The starting design is a nanobody (VHH) directed at a deaminase from a Marinimicrobia bacterium, and it sits against a largely helical patch, using all three CDR loops and part of its framework.

The target, possibly one domain of the enzyme: MTEKRNRVSWSEYFMNIAREVATRSTCDRKSVGAVIVRGKTILSTGYNGSIKGVEHCDDVGHEMENDHCVRTIHAEANAIVQAAKHGIRIEESEIYVTASPCYNCFKMIANSGINKIYFGEFYRDENVIELAKLLDIGLTDLSK

The starting nanobody: EVQLVESGGGLVQAGGSLRLSCVASGITLENHALAWYRQPPGNERDWVATIYEDKSSEADSVKGRFTVSRDNAKNTLYLQMNSLEPEDTATYYCWDMDAEIWGQGTLVTVSS

The predicted pose of the binder on its target:
């Protein structure tokens, strides 16, 4: 009998893609990647990085506020903005993020109509978990 | 100047009740996500309760005993604490998630 092929689950498949997206990050403190999906179709991607035309954190150092680098745009925000730039509807979709979203990114995710969030590791902002429950937005820890 | 000021803490016997208040100035709390945290002596800060619009939830350890609420007309967040136990002894902080500011804290001591 032939050995059964091991196929990754859909959630692991999309999280692995988000991790590859993260490799383009311009922030050396934390590389984050995000992938927006509907059904089995990738709608948008984003990684954290400096604003276009501004020096990277690697070149000039980080600007920190409340333990967050404020010089860069987060992966989730960039994925949402890319969808908007290209006229791609992201309502009723899922987002895969390599690190759990901060509150600002969570607000953008919630208001964009994305209704499921998958994350690969917990990374600060524990209060987002409780707010997701309150708003009935799926929040799944894929590190478990 | 933007600030949150907690009050209502103090010494209370086990089984007692207290109501904490968190009054905001320089910002409006309406439509903000707000939370209560507590820091027991020598320990890390723990989540207690969150309120957003007309929805709220409490940590399992205080569920059924503590109720978070707010009064938008008074720009105030409340925490009603009933059936207090010695393990509830902590400094209680309010947190405005939108403004990303903490209050100064109010100490609650529950004696047996």
């Amino acid at each position: 009998m032939t050995e059964k092929r091991n196929r990754v689950s859909w959630s692991e498949y999309f999280m692995n893609i988000a991790r590859e997206v993260a490799t383009r990050s311009t922030c050396d403190r934390k590389s984050v990647g995000a992938v927006i999906v509907r059904g089995k179709t990738i709608l948008s991607t984003g990684y954290n990085g400096s604003i276009k035309g501004v020096e990277h954190c690697d070149d000039v150092g980080h600007e920190m506020e409340n333990d967050h680098c404020v010089r860069t745009i987060h992966a989730e925000a960039n994925a949402i903005v890319q969808a908007a730039k290209h006229g791609i509807r992201i309502e009723e979709s899922e987002i895969y993020v390599t690190a759990s979203p901060c509150y600002n990114c969570f607000k953008m995710i919630a208001n964009s109509g994305i209704n499921k969030i998958y994350f690969g590791e917990f990374y600060r902002d524990e209060n987002v978990i409780e707010l997701a429950k309150l708003l009935d937005i799926g929040l799944t820890d894929l590190s478990k | 100047e933007v600030q949150l000021v907690e009050s209502g803490g103090g010494l209370v016997q086990a089984g007692g009740s207290l109501r904490l208040s968190c009054v905001a100035s320089g910002i409006t709390l309406e439509n903000h996500a707000l939370a209560w945290y507590r820091q027991p002596p020598g320990n890390e800060r723990d989540w207690v309760a969150t309120i957003y619009e007309d929805k709220s939830s409490e940590a399992d350890s205080v569920k059924g005993r503590f109720t978070v609420s707010r009064d938008n007309a008074k720009n105030t967040l409340y925490l009603q604490m009933n059936s207090l136990e010695p393990e509830d002894t902590a400094t209680y902080y309010c947190w405005d998630m939108d403004a990303e500011i903490w209050g100064q804290g109010t100490l609650v001591t529950v004696s047996s």

Numbering is sequential along each chain and follows no antibody scheme. The binder's Ala33, Met97 and Asp98 gather around target Tyr103, while its Tyr52 and Lys55 cover target Leu131, Leu134 and Leu135. Framework residues Tyr37 and Trp47 meet target Asn127 and Glu130, respectively.

All structures and outcomes here are computed, and none has been checked by experiment. Each variant mutates the running best nanobody, initially the starting design.

What happens with Ala33 to Gly and Tyr52 to Met? Ala33 in CDR1 touches target Tyr103, and Tyr52 in CDR2 lies against target Leu131 and Leu135.

Result: Predicted affinity is lower, and the model cannot place the variant reliably. Lost nonpolar contact or a looser CDR1 backbone could be responsible.

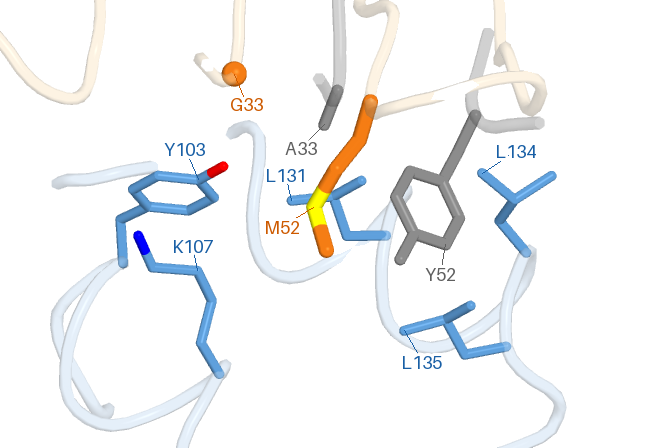
Tyr52 to Met and Ala33 to Gly near target Tyr103, Leu131 and Leu135, with old side chains gray, new ones orange and target residues blue. Only one of the repeated predictions is pictured each time, with dashes for its possible hydrogen bonds; the description keeps to bonds found in a majority of the models.

How about Ser56 to Gly with Asp98 to Ser? Ser56 in CDR2 grazes target Leu134. Asp98 in CDR3 rests against target Tyr103, hydrogen-bonds to it, and forms a salt bridge with target Lys107.

Result: The variant is far inferior by the score, with no dependable pose. Serine cannot supply aspartate's charge, which may explain the loss.

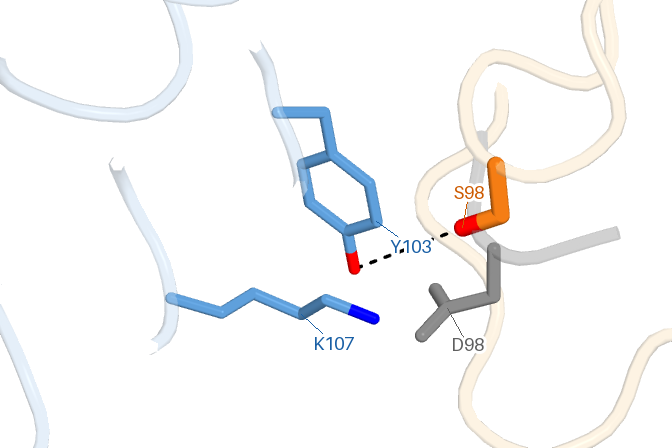
Asp98 to Ser beside target Tyr103 and Lys107.

What do Asn31 to Gly and Ala33 to Leu do to CDR1? Asn31 has no lasting contact, while Ala33 meets target Tyr103.

Result: This is expected to be a stronger binder and becomes the running best. Leu33 reaches target Asn127 and Leu131 as well as Tyr103, plausibly filling space that alanine leaves empty, and Gly31 makes no stable contact. Binder Thr50 and Ser57 gain hydrogen bonds to target Asn127 and Glu130, respectively, while binder Met97 loses touch with Asn127.

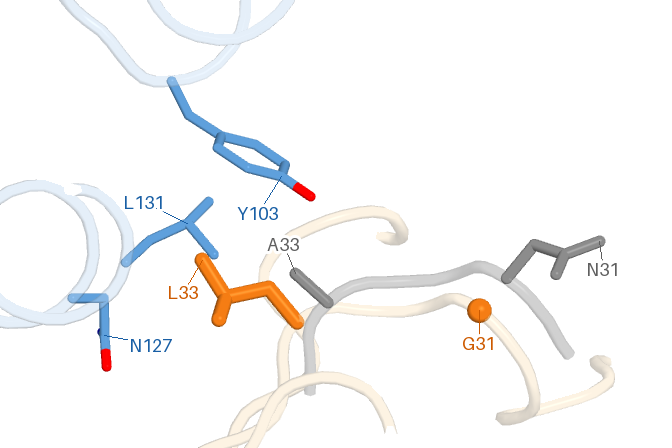
Ala33 to Leu and Asn31 to Gly, with target Tyr103, Asn127 and Leu131.

What follows from Thr50 to Val and Glu100 to Asp? Thr50 in CDR2 hydrogen-bonds to target Asn127, and Glu100 in CDR3 to target Asn66.

Result: By the model, binding is much less likely, and the pose is uncertain. Valine may give up the hydroxyl without reaching anything in exchange, though the shorter aspartate could also matter.

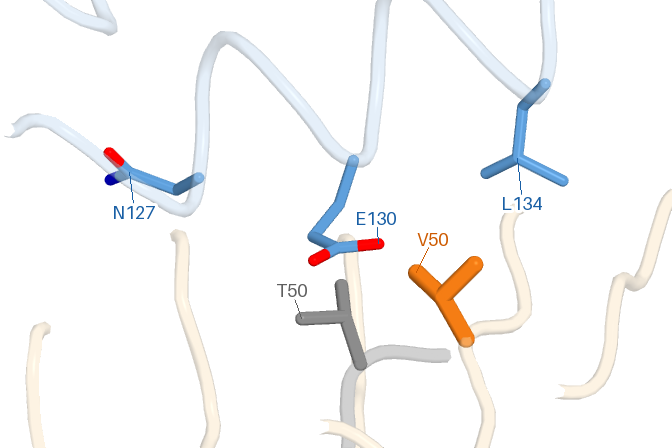
Thr50 to Val near target Asn127, Glu130 and Leu134.

Where do Ala35 to Ser and Asp98 to Tyr lead? Ala35 in CDR1 just brushes target Asn127, and Asp98 engages target Tyr103 and Lys107.

Result: Predicted affinity is much lower, and no convincing placement emerges. A bulky, neutral ring probably suits the site poorly, but the serine's share is unknown.

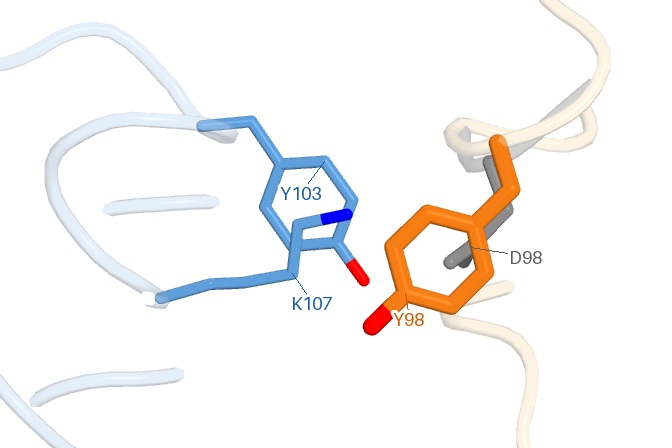
Asp98 to Tyr, laid onto the earlier pose beside target Tyr103 and Lys107.

What if the acid changes loops, through Ser56 to Asp and Asp98 to Met? Ser56 skims target Leu134, while Asp98 bonds with target Tyr103 and Lys107.

Result: A far weaker binder is expected, with no settled pose. Methionine cannot reproduce aspartate's polar bonds, and an acid in CDR2 apparently does not compensate.

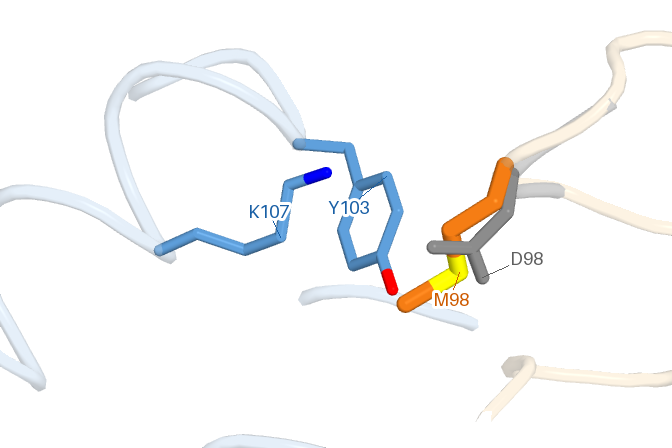
Asp98 to Met, overlaid on the earlier pose with target Tyr103 and Lys107.

How does CDR2 respond to Thr50 to Ile and Glu53 to Phe? Thr50 has its hydrogen bond to target Asn127, and Glu53 has no regular partner.

Result: The variant is superior by the score and is the new running best. Ile50 lies against target Glu130 and Leu134, Phe53 finds no consistent contact, and binder Ser57 loses its bond to Glu130. Isoleucine's nonpolar reach, longer than valine's, may repay the lost hydrogen bonds, although removing the charge at 53 could contribute.

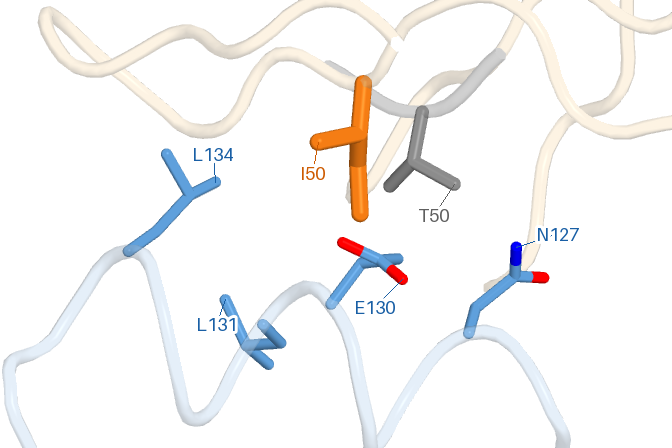
Thr50 to Ile among target Asn127, Glu130, Leu131 and Leu134.

What would you expect from Ile50 to Val and Lys55 to Glu? Ile50 contacts target Glu130 and Leu134, and Lys55 in CDR2 lies along target Leu134 and Leu135.

Result: Modelled affinity falls sharply, and the placement is unresolved. Both variants with Val50 fare badly, suggesting that it is too short, but here its effect is entangled with a charge reversal.

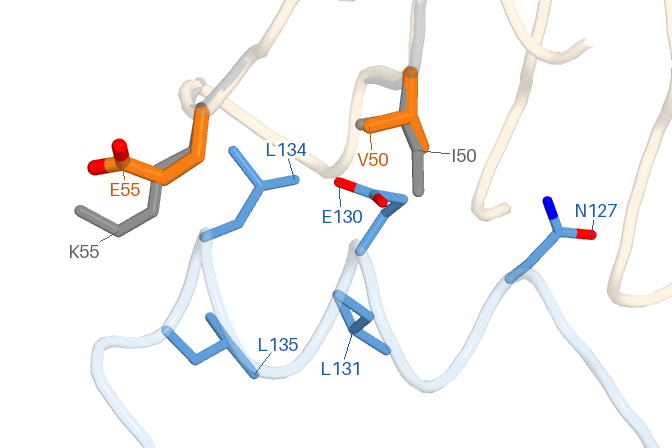
Ile50 to Val and Lys55 to Glu, laid onto the earlier pose near target Glu130, Leu134 and Leu135.

What comes of Leu33 to Met with Tyr52 to Val? Leu33 touches target Tyr103 and Leu131, and Tyr52 touches target Leu131 and Leu135.

Result: By the score this is far inferior, and the pose shifts. Met33 adds target Phe106 and Lys107 to leucine's partners, and Val52 meets target Lys107 and Leu135. The binder's Gly31 backbone bonds to Lys107, its Trp47 reaches target Leu134, and its Phe53 reaches target Asn111. Binder Tyr37 loses a hydrogen bond to target Asn127, and binder Trp47 and Ile50 leave target Glu130. These contacts do not explain so large a drop.

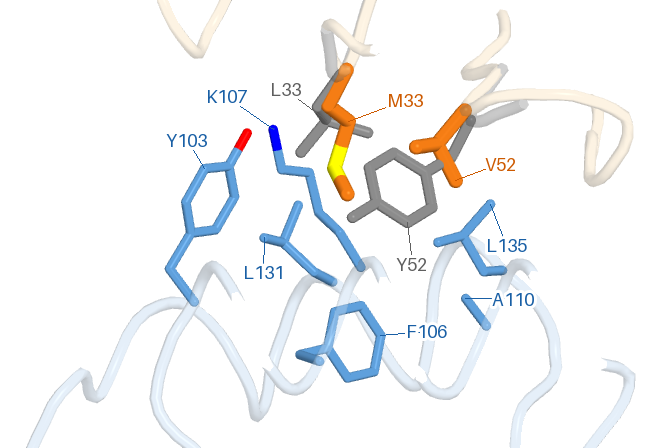
Leu33 to Met and Tyr52 to Val near target Tyr103, Lys107 and Leu135, with the old binder laid onto the new pose.

And Tyr52 to Lys with Trp95 to Tyr? Tyr52 covers target Leu131 and Leu135, while Trp95 in CDR3 hydrogen-bonds to target Asn127.

Result: The model finds binding far less likely and offers no reliable arrangement. A charge beside the leucines may be costly, as may losing the tryptophan's bond.

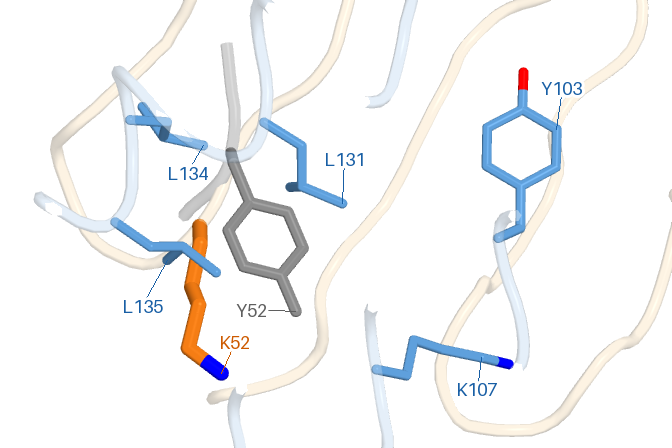
Tyr52 to Lys near target Lys107, Leu131 and Leu135.

How do Tyr52 to Ser and Asp98 to Leu fare? Tyr52 sits against target Leu131 and Leu135. In this running best, Asp98 touches and hydrogen-bonds to target Tyr103, without the salt bridge.

Result: Predicted affinity is far lower, with the pose in doubt. The likely mismatch is twofold, since a small polar group faces leucines and a hydrocarbon replaces a hydrogen-bond acceptor.

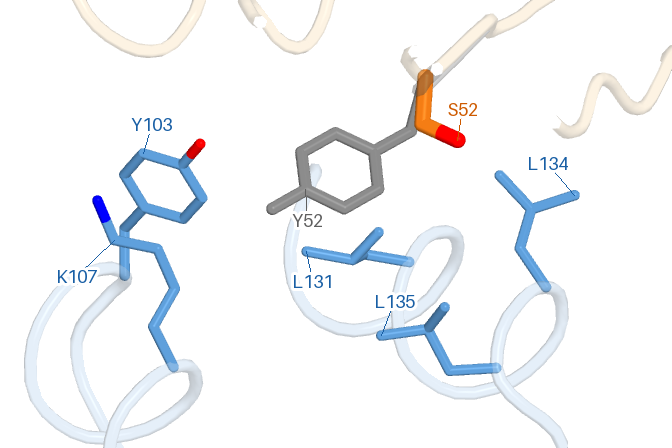
Tyr52 to Ser, overlaid on the earlier pose by target Leu131 and Leu135.

What about Leu33 to Phe with Asp98 to Leu? Both original residues contact target Tyr103, and Leu33 also meets target Leu131.

Result: This is expected to be a much weaker binder, and it finds no clear seat. Leu98 again lacks the hydrogen-bonding group, and phenylalanine may add crowding.

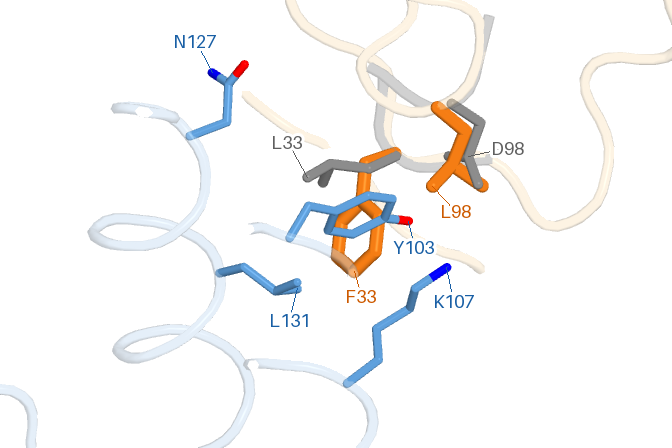
Leu33 to Phe and Asp98 to Leu, laid onto the earlier pose near target Tyr103 and Leu131.

What is the effect of Lys55 to Pro and Asp98 to Asn? Lys55 rests on target Leu134 and Leu135, and Asp98 bonds to target Tyr103.

Result: The variant is greatly inferior by the score and cannot be positioned with confidence. Asparagine keeps aspartate's size, hinting that charge matters, but proline could equally distort CDR2.

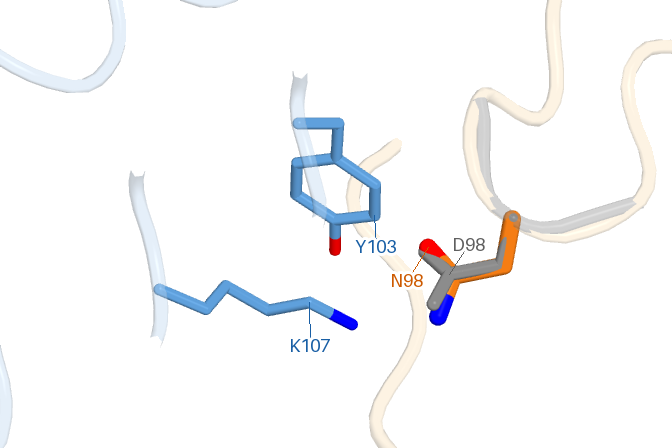
Asp98 to Asn, set on the earlier pose beside target Tyr103 and Lys107.

Which way do Tyr52 to Gly and Glu100 to Gln take the design? Tyr52 contacts target Leu131 and Leu135, and Glu100 hydrogen-bonds to target Asn66.

Result: Computed affinity drops steeply, leaving no trustworthy pose. Glycine has no side chain to cover the leucines, a plausible cause.

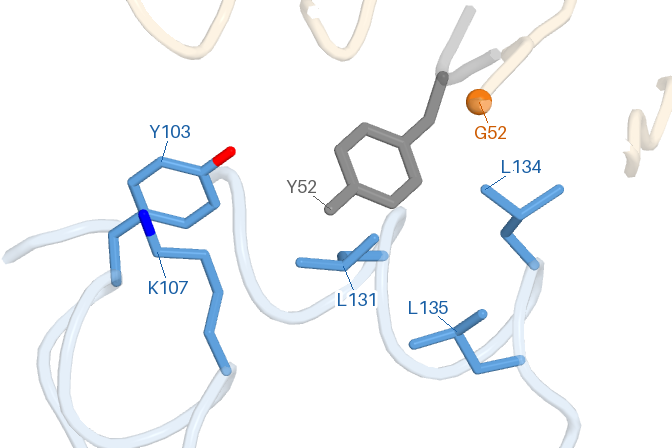
Tyr52 to Gly near target Leu131, Leu134 and Leu135.

What if Glu100 to Gln comes with Ser56 to Gly instead? Glu100 bonds to target Asn66, and Ser56 lightly touches target Leu134.

Result: Predicted affinity is essentially unchanged, and the running best stays. Gly56 still grazes Leu134, while Gln100 only brushes Asn66. Both mutations seem tolerated, which points to Tyr52 to Gly and, on an older background, Asp98 to Ser as the causes of the earlier losses.

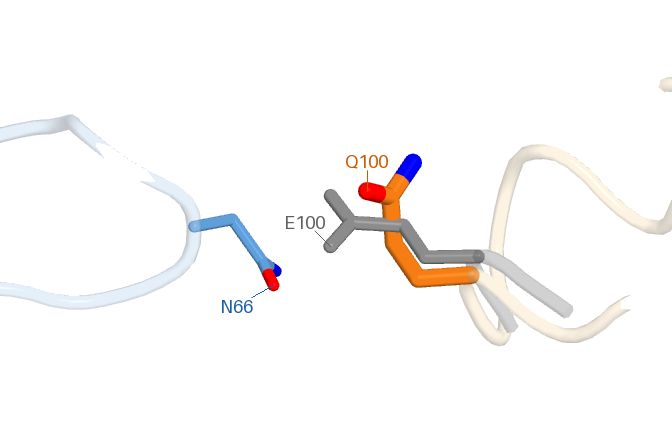
Glu100 to Gln beside target Asn66.

How does the interface take Ser56 to Thr and Met97 to Tyr? Ser56 is at the edge of target Leu134, and Met97 in CDR3 now nestles against target Tyr103, Asp125 and Asn127.

Result: Binding is much less likely by the model, which settles on no pose. A rigid ring may not fit where flexible methionine does, though threonine's part is untested.

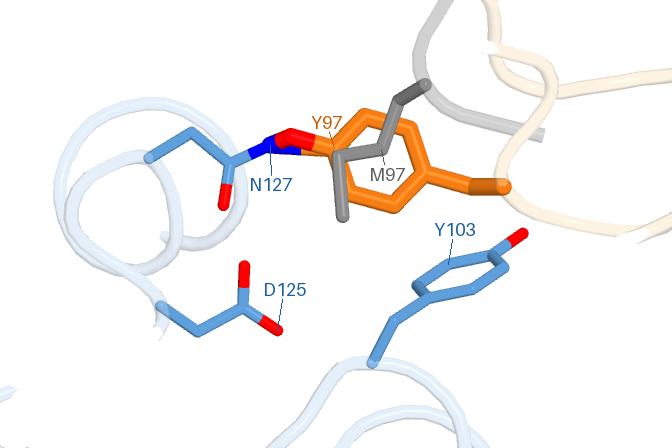
Met97 to Tyr among target Tyr103, Asp125 and Asn127.

What do Ser57 to Val and Asp98 to Thr bring? Ser57 in CDR2 contacts target Leu134, and Asp98 holds target Tyr103.

Result: A far weaker binder is predicted, its placement unclear. This fits a preference for aspartate at 98, without clearing the valine.

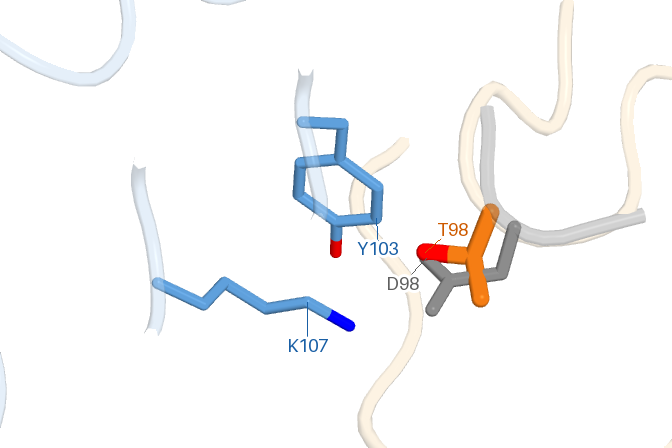
Asp98 to Thr, laid onto the earlier pose with target Tyr103 and Lys107.

What happens with Tyr52 to Leu and Ser57 to Asn? Tyr52 lies on target Leu131 and Leu135, and Ser57 on target Leu134.

Result: Predicted affinity is higher, and this becomes the running best. In a shifted pose, Leu52 meets target Lys107 and Leu135, and Asn57 hydrogen-bonds to the backbone of target Leu134. The binder's Gly31 backbone bonds to Lys107, its Trp47 and Ile50 trade target Glu130 for Leu134 and Leu135, respectively, and its Tyr37 loses the bond to target Asn127. Similar changes accompany the poor Met33 and Val52 variant, so the gain probably lies in leucine's fit or asparagine's bond more than in the shift alone.

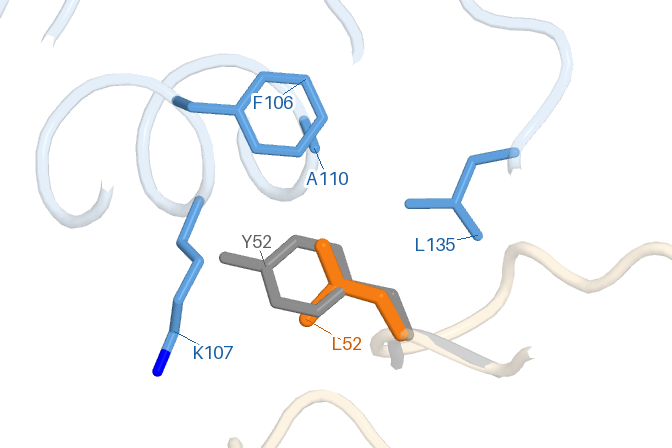
Tyr52 to Leu near target Phe106, Lys107, Ala110 and Leu135, with the old binder laid onto the new pose.

This last variant is the overall best, far superior to the start by the score, with a moderately confident predicted interface. It carries Asn31 to Gly, Ala33 to Leu, Thr50 to Ile, Tyr52 to Leu, Glu53 to Phe and Ser57 to Asn.

Its sequence: EVQLVESGGGLVQAGGSLRLSCVASGITLEGHLLAWYRQPPGNERDWVAIILFDKSNEADSVKGRFTVSRDNAKNTLYLQMNSLEPEDTATYYCWDMDAEIWGQGTLVTVSS

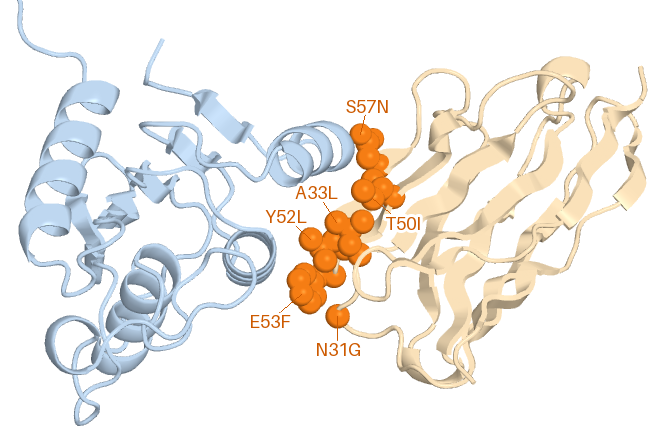
The final complex, with the target pale blue, the binder pale orange and side chains that differ from the start as orange spheres.

So what does this target want from a binder? The predictions favor nonpolar cover for target Tyr103, Leu131, Leu134 and Leu135, supplied by the binder's medium-sized aliphatic Leu33, Ile50 and Leu52, its flexible Met97 and its framework Trp47. Binder Phe53 extends the interface over target Lys107 and Asn111, and binder Lys55 over target Ala110 and Ile137.

They also favor well-placed polar bonds. The best supported come from binder Asp98, which engages target Tyr103 and Lys107, since every variant replacing it has far lower predicted affinity. The binder's Gly31 backbone and Asn57 add bonds to target Lys107 and the Leu134 backbone, whereas binder positions 56 and 100 seem to allow some freedom.

The predictions argue against replacing the binder's Asp98, against valine at 50, against small or charged residues at 52, and more tentatively against aromatic rings at 33 or 97. Because the mutations come in pairs, each single-position preference remains an inference.